Side-chain changes in a minibinder against a Streptomyces polyketide cyclase

The surface that the binder covered on its target, a Streptomyces polyketide cyclase, spanned helices, strands and the amino terminus, and mixed nonpolar side chains with charged ones. All structures were predicted, and every verdict on binding was computed from their interfaces rather than measured.

Target sequence: MNVDAIVAPAFRVHAAPPDGGDGSGIHGAEGLVEWIGQLRSVIPDLRFTVEVGPVVNGRYASARWTATGTYAGGFPGAKAAPGTVVTWTGTDTLRMEHGRFVEYWVNADTLSLLTQLRAL

Starting binder sequence: MKSPLEVAEEIIRKYMPDLSEEEVKEYADLIRRTYEENGGEAPPEQIAEFLLIKRLFEIPIKKQ

The two are predicted to dock like this:
């Protein structure tokens, strides 16, 4: 899959990391791929179901989703055993210009995920 | 003039050439339904590209 064809060079991701940081260091296709890879390293069978939307208007797309997967271990401070199934929800909002995404906001129920991982 | 479904299938095949025919049908149907639910105003390309973002989380990515 060619990520450069769907995100612009100036692409930015706004995601609240579980430790309360602002996630502002996620830029471009490379930042997106790295961020995704970090999540997949701990939940390698991650799957999403779009529950609401996407609602789209030519500049923005937004959708509520449910994520599910099996914890493989490796999340710092987590006490949940590998093999624990996790399910949580969130909302993506994407801004598009000239046929490519330029900005991506993720708001996820991180408290629910951390509770299931016993990482609070 | 291409239909929303034809546009969706073209986009899916372009960006995810490794999908099975069953997976292509599933994504194309979701795009068609989403287009209808949005009142036919949103370009099917935008719907498809949003779904591609979520798909990135579900496959290994080689660009690192």
């Amino acid at each position: 899959m060619n990520v450069d064809a769907i995100v612009a060079p100036a692409f930015r991701v706004h995601a609240a990391p579980p430790d309360g940081g602002d996630g502002s260091g996620i830029h471009g296709a490379e930042g997106l791929v790295e961020w995704i890879g970090q999540l997949r390293s701990v939940i390698p069978d991650l799957r999403f179901t779009v529950e609401v939307g996407p609602v789209v208007n030519g500049r923005y797309a937004s959708a509520r989703w449910t994520a599910t997967g099996t914890y493989a271990g490796g999340f710092p401070g987590a006490k949940a055993a590998p093999g624990t199934v996790v399910t949580w929800t969130g909302t993506d909002t994407l801004r598009m210009e000239h046929g490519r995404f330029v900005e991506y906001w993720v708001n996820a129920d991180t408290l629910s995920l951390l509770t299931q991982l016993r990482a609070l | 003039m291409k239909s929303p479904l034809e546009v969706a299938e073209e986009i899916i095949r372009k960006y995810m050439p490794d999908l099975s025919e069953e997976e292509v049908k599933e994504y194309a149907d979701l795009i068609r339904r989403t287009y209808e639910e949005n009142g036919g105003e949103a370009p099917p390309e935008q719907i498809a590209e949003f779904l591609l973002i979520k798909r990135l989380f579900e496959i290994p990515i080689k660009k690192q």

The 64-residue binder met this surface mainly through its third helix. Each round changed the template, the best design so far, and was judged against it.

Round 1 tried Glu58 to Leu, and predicted binding dropped sharply. On the binder's third helix, Glu58 had rested against target Arg47 and hydrogen-bonded to the backbone of target Phe48. A leucine side chain cannot make that bond, a plausible cause, although the variant could not be placed reliably. It was discarded.

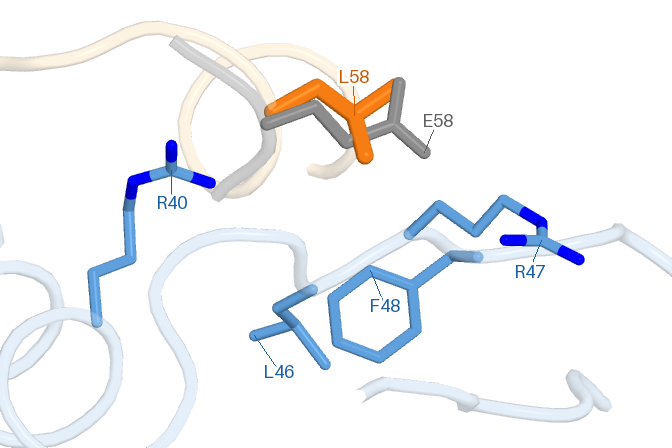
Binder Glu58 to Leu, with the old side chain gray, the new one orange, and target Arg40, Leu46, Arg47 and Phe48 blue. Throughout, dashed lines are the polar contacts of just the one model drawn; the text goes by what most predictions agree on, which may be fewer bonds.

In round 2, Asn38 to Glu, Phe57 to Trp and Glu58 to Asn were together inconsequential for modelled binding. Trp57 retained most of phenylalanine's nonpolar partners and added a hydrogen bond to target Tyr104, while Asn58 preserved the bond to target Phe48. Glu38, on the second helix, only grazed the target. The template stood.

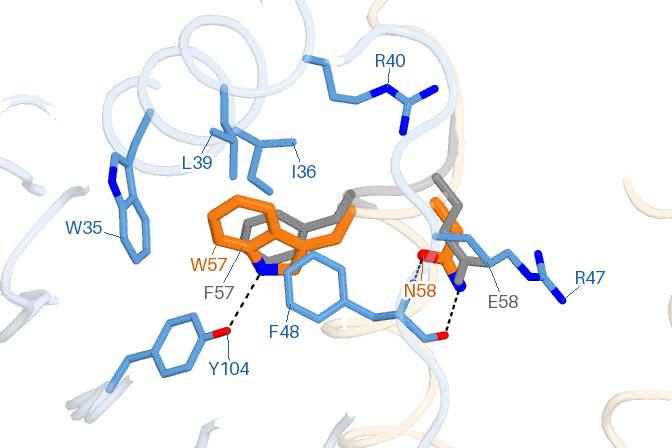
Binder Phe57 to Trp and Glu58 to Asn, with target Trp35, Phe48 and Tyr104.

Following Gln46 to Lys, Glu49 to Tyr and Lys63 to Leu in round 3, predicted affinity was maintained. Lys46 still bonded to the backbone of target Gly58, and Tyr49 lay on target Met96 and Phe101 as glutamate had. In the binder's tail, Leu63 added target Ala29 and Glu30 without evident benefit. None was adopted.

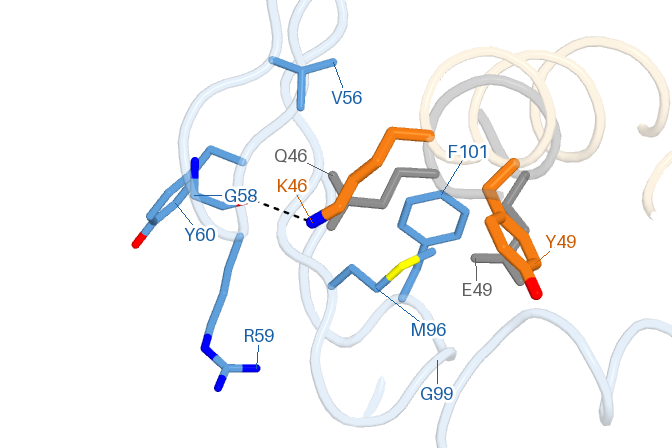
Binder Gln46 to Lys and Glu49 to Tyr, with target Gly58, Met96 and Phe101.

With Glu58 to Tyr in round 4, computed binding went down. No dependable placement emerged, so contacts could not explain the rejection, but tyrosine may have been too bulky to reproduce the bond that glutamate and asparagine made to target Phe48.

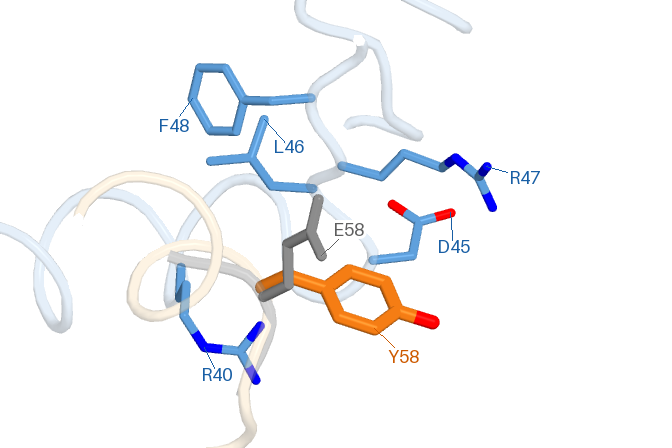
Binder Glu58 to Tyr, with target Arg40, Arg47 and Phe48.

Round 5 tried Glu49 to Val and Arg55 to Phe, and binding held steady in the model. Val49 kept target Met96 and Phe101 as neighbours, whereas Phe55 lost arginine's contact with target Met1 and found no lasting replacement. Neither original charge seemed essential, and the template remained.

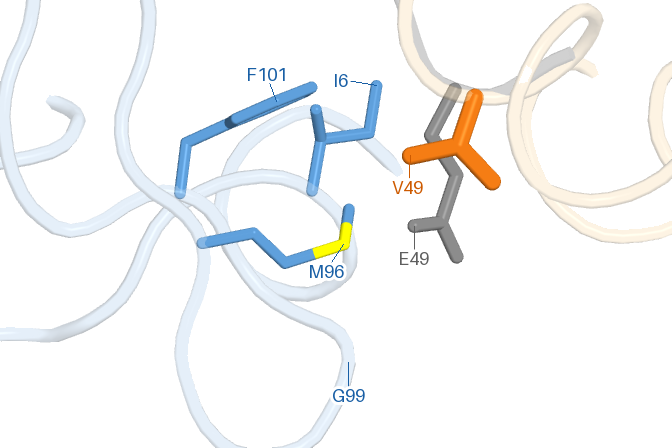
Binder Glu49 to Val, with target Met96 and Phe101.

In round 6, Thr34 to Gln and Ile53 to Phe were beneficial for predicted binding. Ile53, midway along the third helix, had touched target Phe101 and Tyr104; the larger ring also reached Val7, Phe11 and Leu94, probably filling a hydrophobic pocket more fully. Gln34 exchanged target Pro54 for Val50 and a hydrogen bond to the Gly53 backbone. Either change could have contributed, and both entered the template.

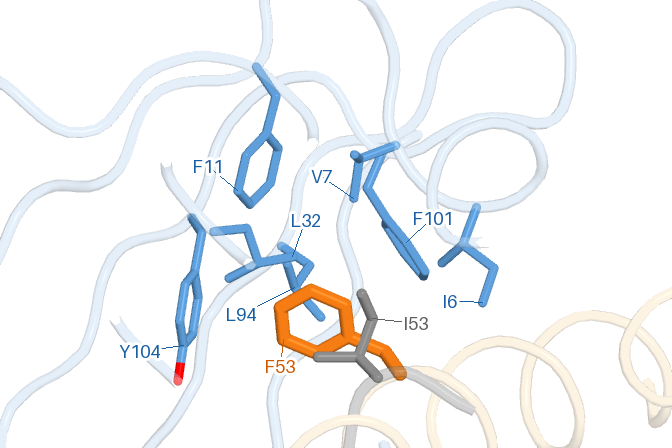
Binder Ile53 to Phe, with target Val7, Phe11, Leu94, Phe101 and Tyr104.

After Tyr15 to Met, Phe53 to Gln and Leu56 to Met in round 7, expected affinity decreased. Polar Gln53 kept only Leu94 and Phe101 of the target pocket, and Met15, on the first helix, scarcely reached target Ala5 and Ile6, where tyrosine had rested. These losses may have outweighed the added contacts of Met56 with target Val3 and Leu32. The set was dropped.

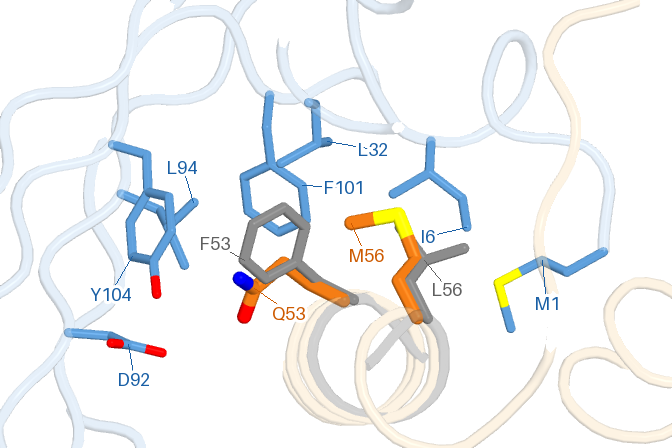
Binder Phe53 to Gln and Leu56 to Met, with target Leu32, Leu94 and Phe101.

With Ala42 to Ile, Glu49 to Ala and Phe57 to Leu in round 8, modelled binding went down. Leu57 gained target Leu32 but lost Trp35 and the hydrogen bond to Arg40. Ala49 no longer reached target Met96, and Ile42 merely stayed on target Val56. Smaller side chains at binder positions 49 and 57 perhaps left gaps, and the template was unchanged.

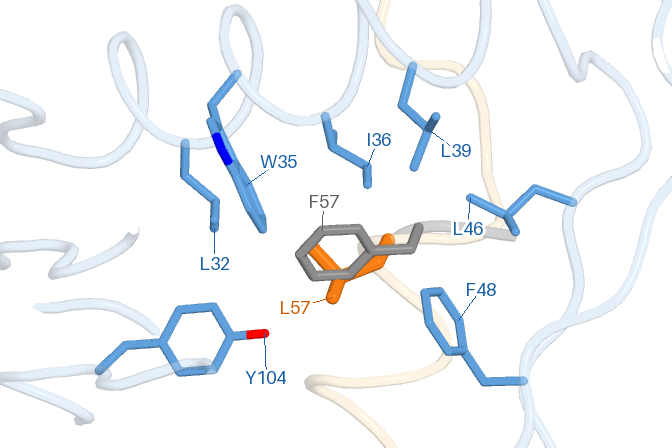
Binder Phe57 to Leu, with target Leu32, Trp35, Ile36 and Phe48.

Round 9 tried Gln46 to Phe and Phe53 to Met, and predicted binding fell. Phe46 spread from target Val56 across much more of the neighbouring surface, while Met53 gained target Leu32 but lost Val7 and Tyr104. The pocket may have preferred a ring, though Phe46 could also have been responsible. Neither was kept.

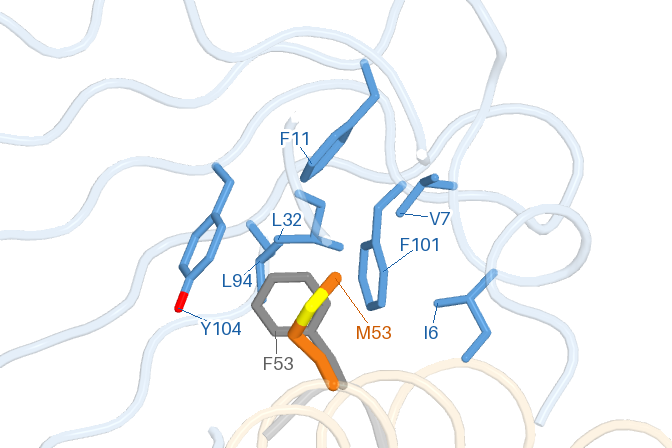
Binder Phe53 to Met, with target Val7, Phe11, Leu32 and Tyr104.

In round 10, Glu49 to Tyr alone made no appreciable difference to computed binding. The ring met the same target residues as glutamate, Met96 and Phe101, suggesting that this patch tolerated quite different chemistry. The template stayed as it was.

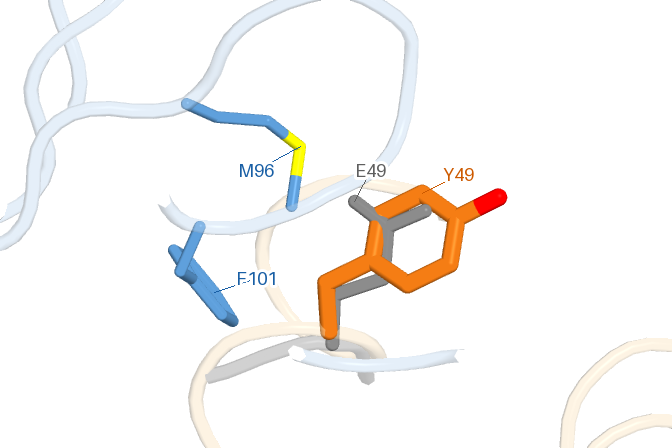
Binder Glu49 to Tyr, with target Met96 and Phe101.

Following Leu56 to Lys in round 11, predicted affinity decreased steeply. Leucine, on the third helix, had nestled against target Met1 and Ile6; lysine instead touched Val3 and bonded to the Asn2 backbone. Binder Met16 and Arg55 also lost target Met1. One hydrogen bond probably could not repay the cost of a charge among nonpolar groups, and the change was rejected.

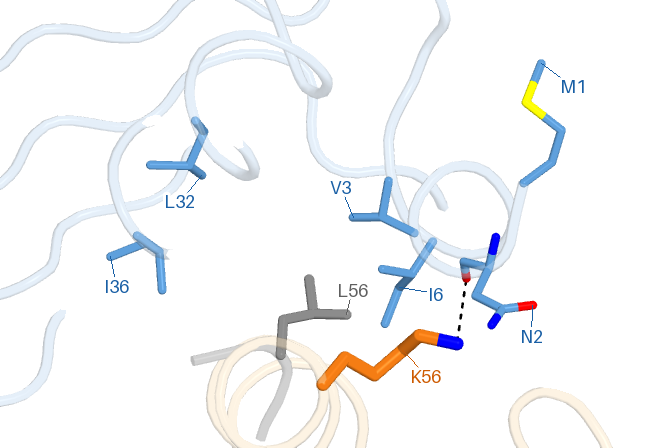
Binder Leu56 to Lys, with target Met1, Asn2, Val3 and Ile6.

With Gln64 to Met in round 12, modelled binding stayed put. The binder's terminal residue had only brushed target Asp4, and methionine lay just as loosely by Asn2 and Asp4, polar residues that presumably offered it little. It was not retained.

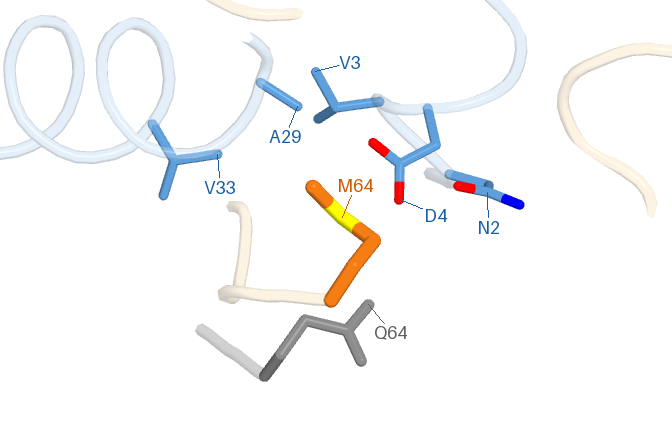
Binder Gln64 to Met, with target Asn2 and Asp4.

Round 13 tried Leu56 to Met, and predicted binding rose. Methionine kept target Met1 and Ile6 and added Val3 and Leu32. Long and flexible like lysine, but uncharged, it apparently fitted this nonpolar patch better than branched leucine. It joined the template, and its benefit had probably been masked by its companions in round 7.

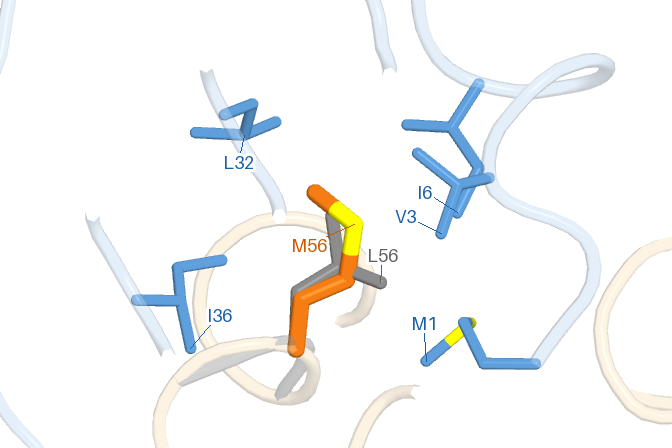
Binder Leu56 to Met, with target Met1, Val3, Ile6 and Leu32.

In round 14, Asn38 to Gln, Glu49 to Tyr and Gln64 to Asn benefited computed binding. The longer Gln38 bonded to the target backbone at Val56 as well as Pro54. Asn64 formed hydrogen bonds with target Asn2 and, through its own backbone, Asp4, where glutamine had made no lasting contact. Tyr49 kept the same partners and had been neutral alone, so the new bonds were the likelier cause. All three were carried forward.

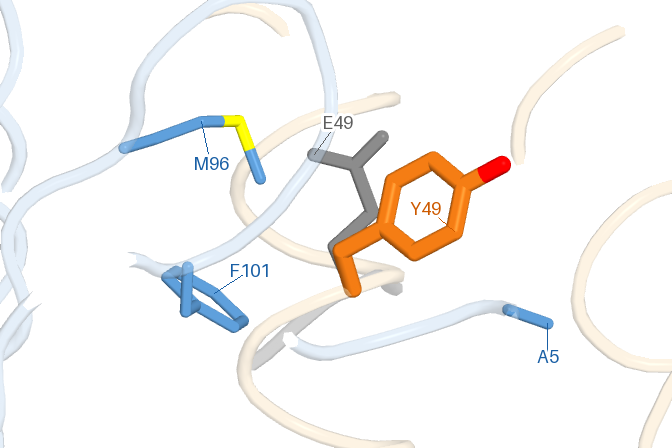
Binder Glu49 to Tyr, with target Ala5, Met96 and Phe101.

After Gln34 to Thr, Leu52 to Tyr and Glu58 to Gln in round 15, expected affinity decreased greatly. Thr34 touched target Pro54 instead of Gly53, and Tyr52 added target Met1 to Ile6. Gln58 kept the bond to target Phe48, while the backbone bond to target Arg40 passed to binder Ile59. These modest shifts did not explain so large a loss, though removing a negative charge near target Arg40 and Arg47 may have contributed. The template stood.

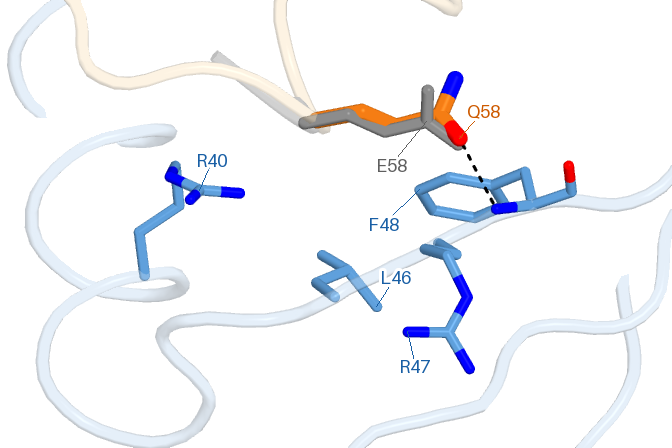
Binder Glu58 to Gln, with target Arg40, Arg47 and Phe48.

With Met16 to Leu, Phe50 to Leu and Lys63 to Ile in round 16, predicted binding stayed level. Leu50 kept all of phenylalanine's target partners except Asp92, and Leu16 remained marginal beside target Met1. Ile63 gave up target Val3 and a salt bridge to Asp4 but gained Val33. None was adopted.

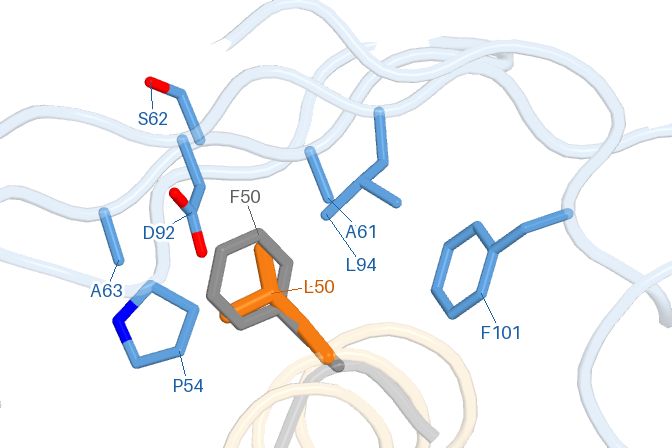
Binder Phe50 to Leu, with target Pro54, Ala61, Ala63, Asp92 and Leu94.

The best design was that of round 14, predicted to bind far better than the start, with a confidently modelled interface. It carried Thr34 to Gln, Asn38 to Gln, Glu49 to Tyr, Ile53 to Phe, Leu56 to Met and Gln64 to Asn.

Final binder sequence: MKSPLEVAEEIIRKYMPDLSEEEVKEYADLIRRQYEEQGGEAPPEQIAYFLLFKRMFEIPIKKN

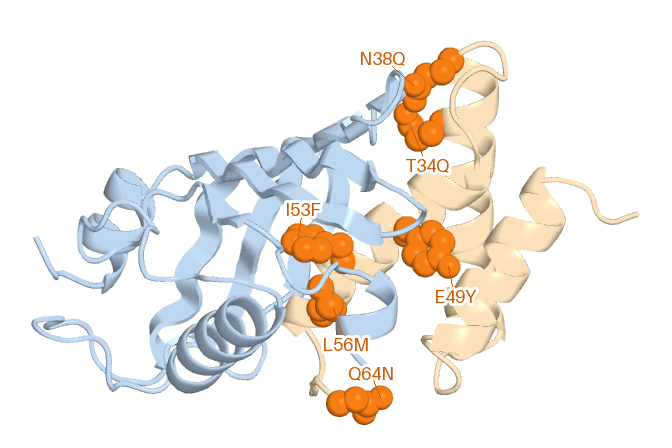
The whole final complex, with the target pale blue, the binder pale orange and side chains that differ from the start as orange spheres.

The predictions favored a binder whose third helix presented a nonpolar face at positions 50, 53, 56 and 57. Phenylalanine appeared to suit position 53, among target Val7, Phe11 and Tyr104, and methionine suited 56, the only gain traced to a single change. Within combined changes, position 57 accepted phenylalanine or tryptophan, and 50 phenylalanine or leucine, while 49 tolerated glutamate, valine or tyrosine. Around this face, the predictions favored hydrogen-bonding side chains: glutamate or asparagine at 58 for the backbone of target Phe48 and, less certainly, glutamine at 34 and 38 and asparagine at 64. They argued most clearly against lysine at 56 and leucine or tyrosine at 58, and more tentatively against glutamine at 58 or giving up the rings at 53 and 57.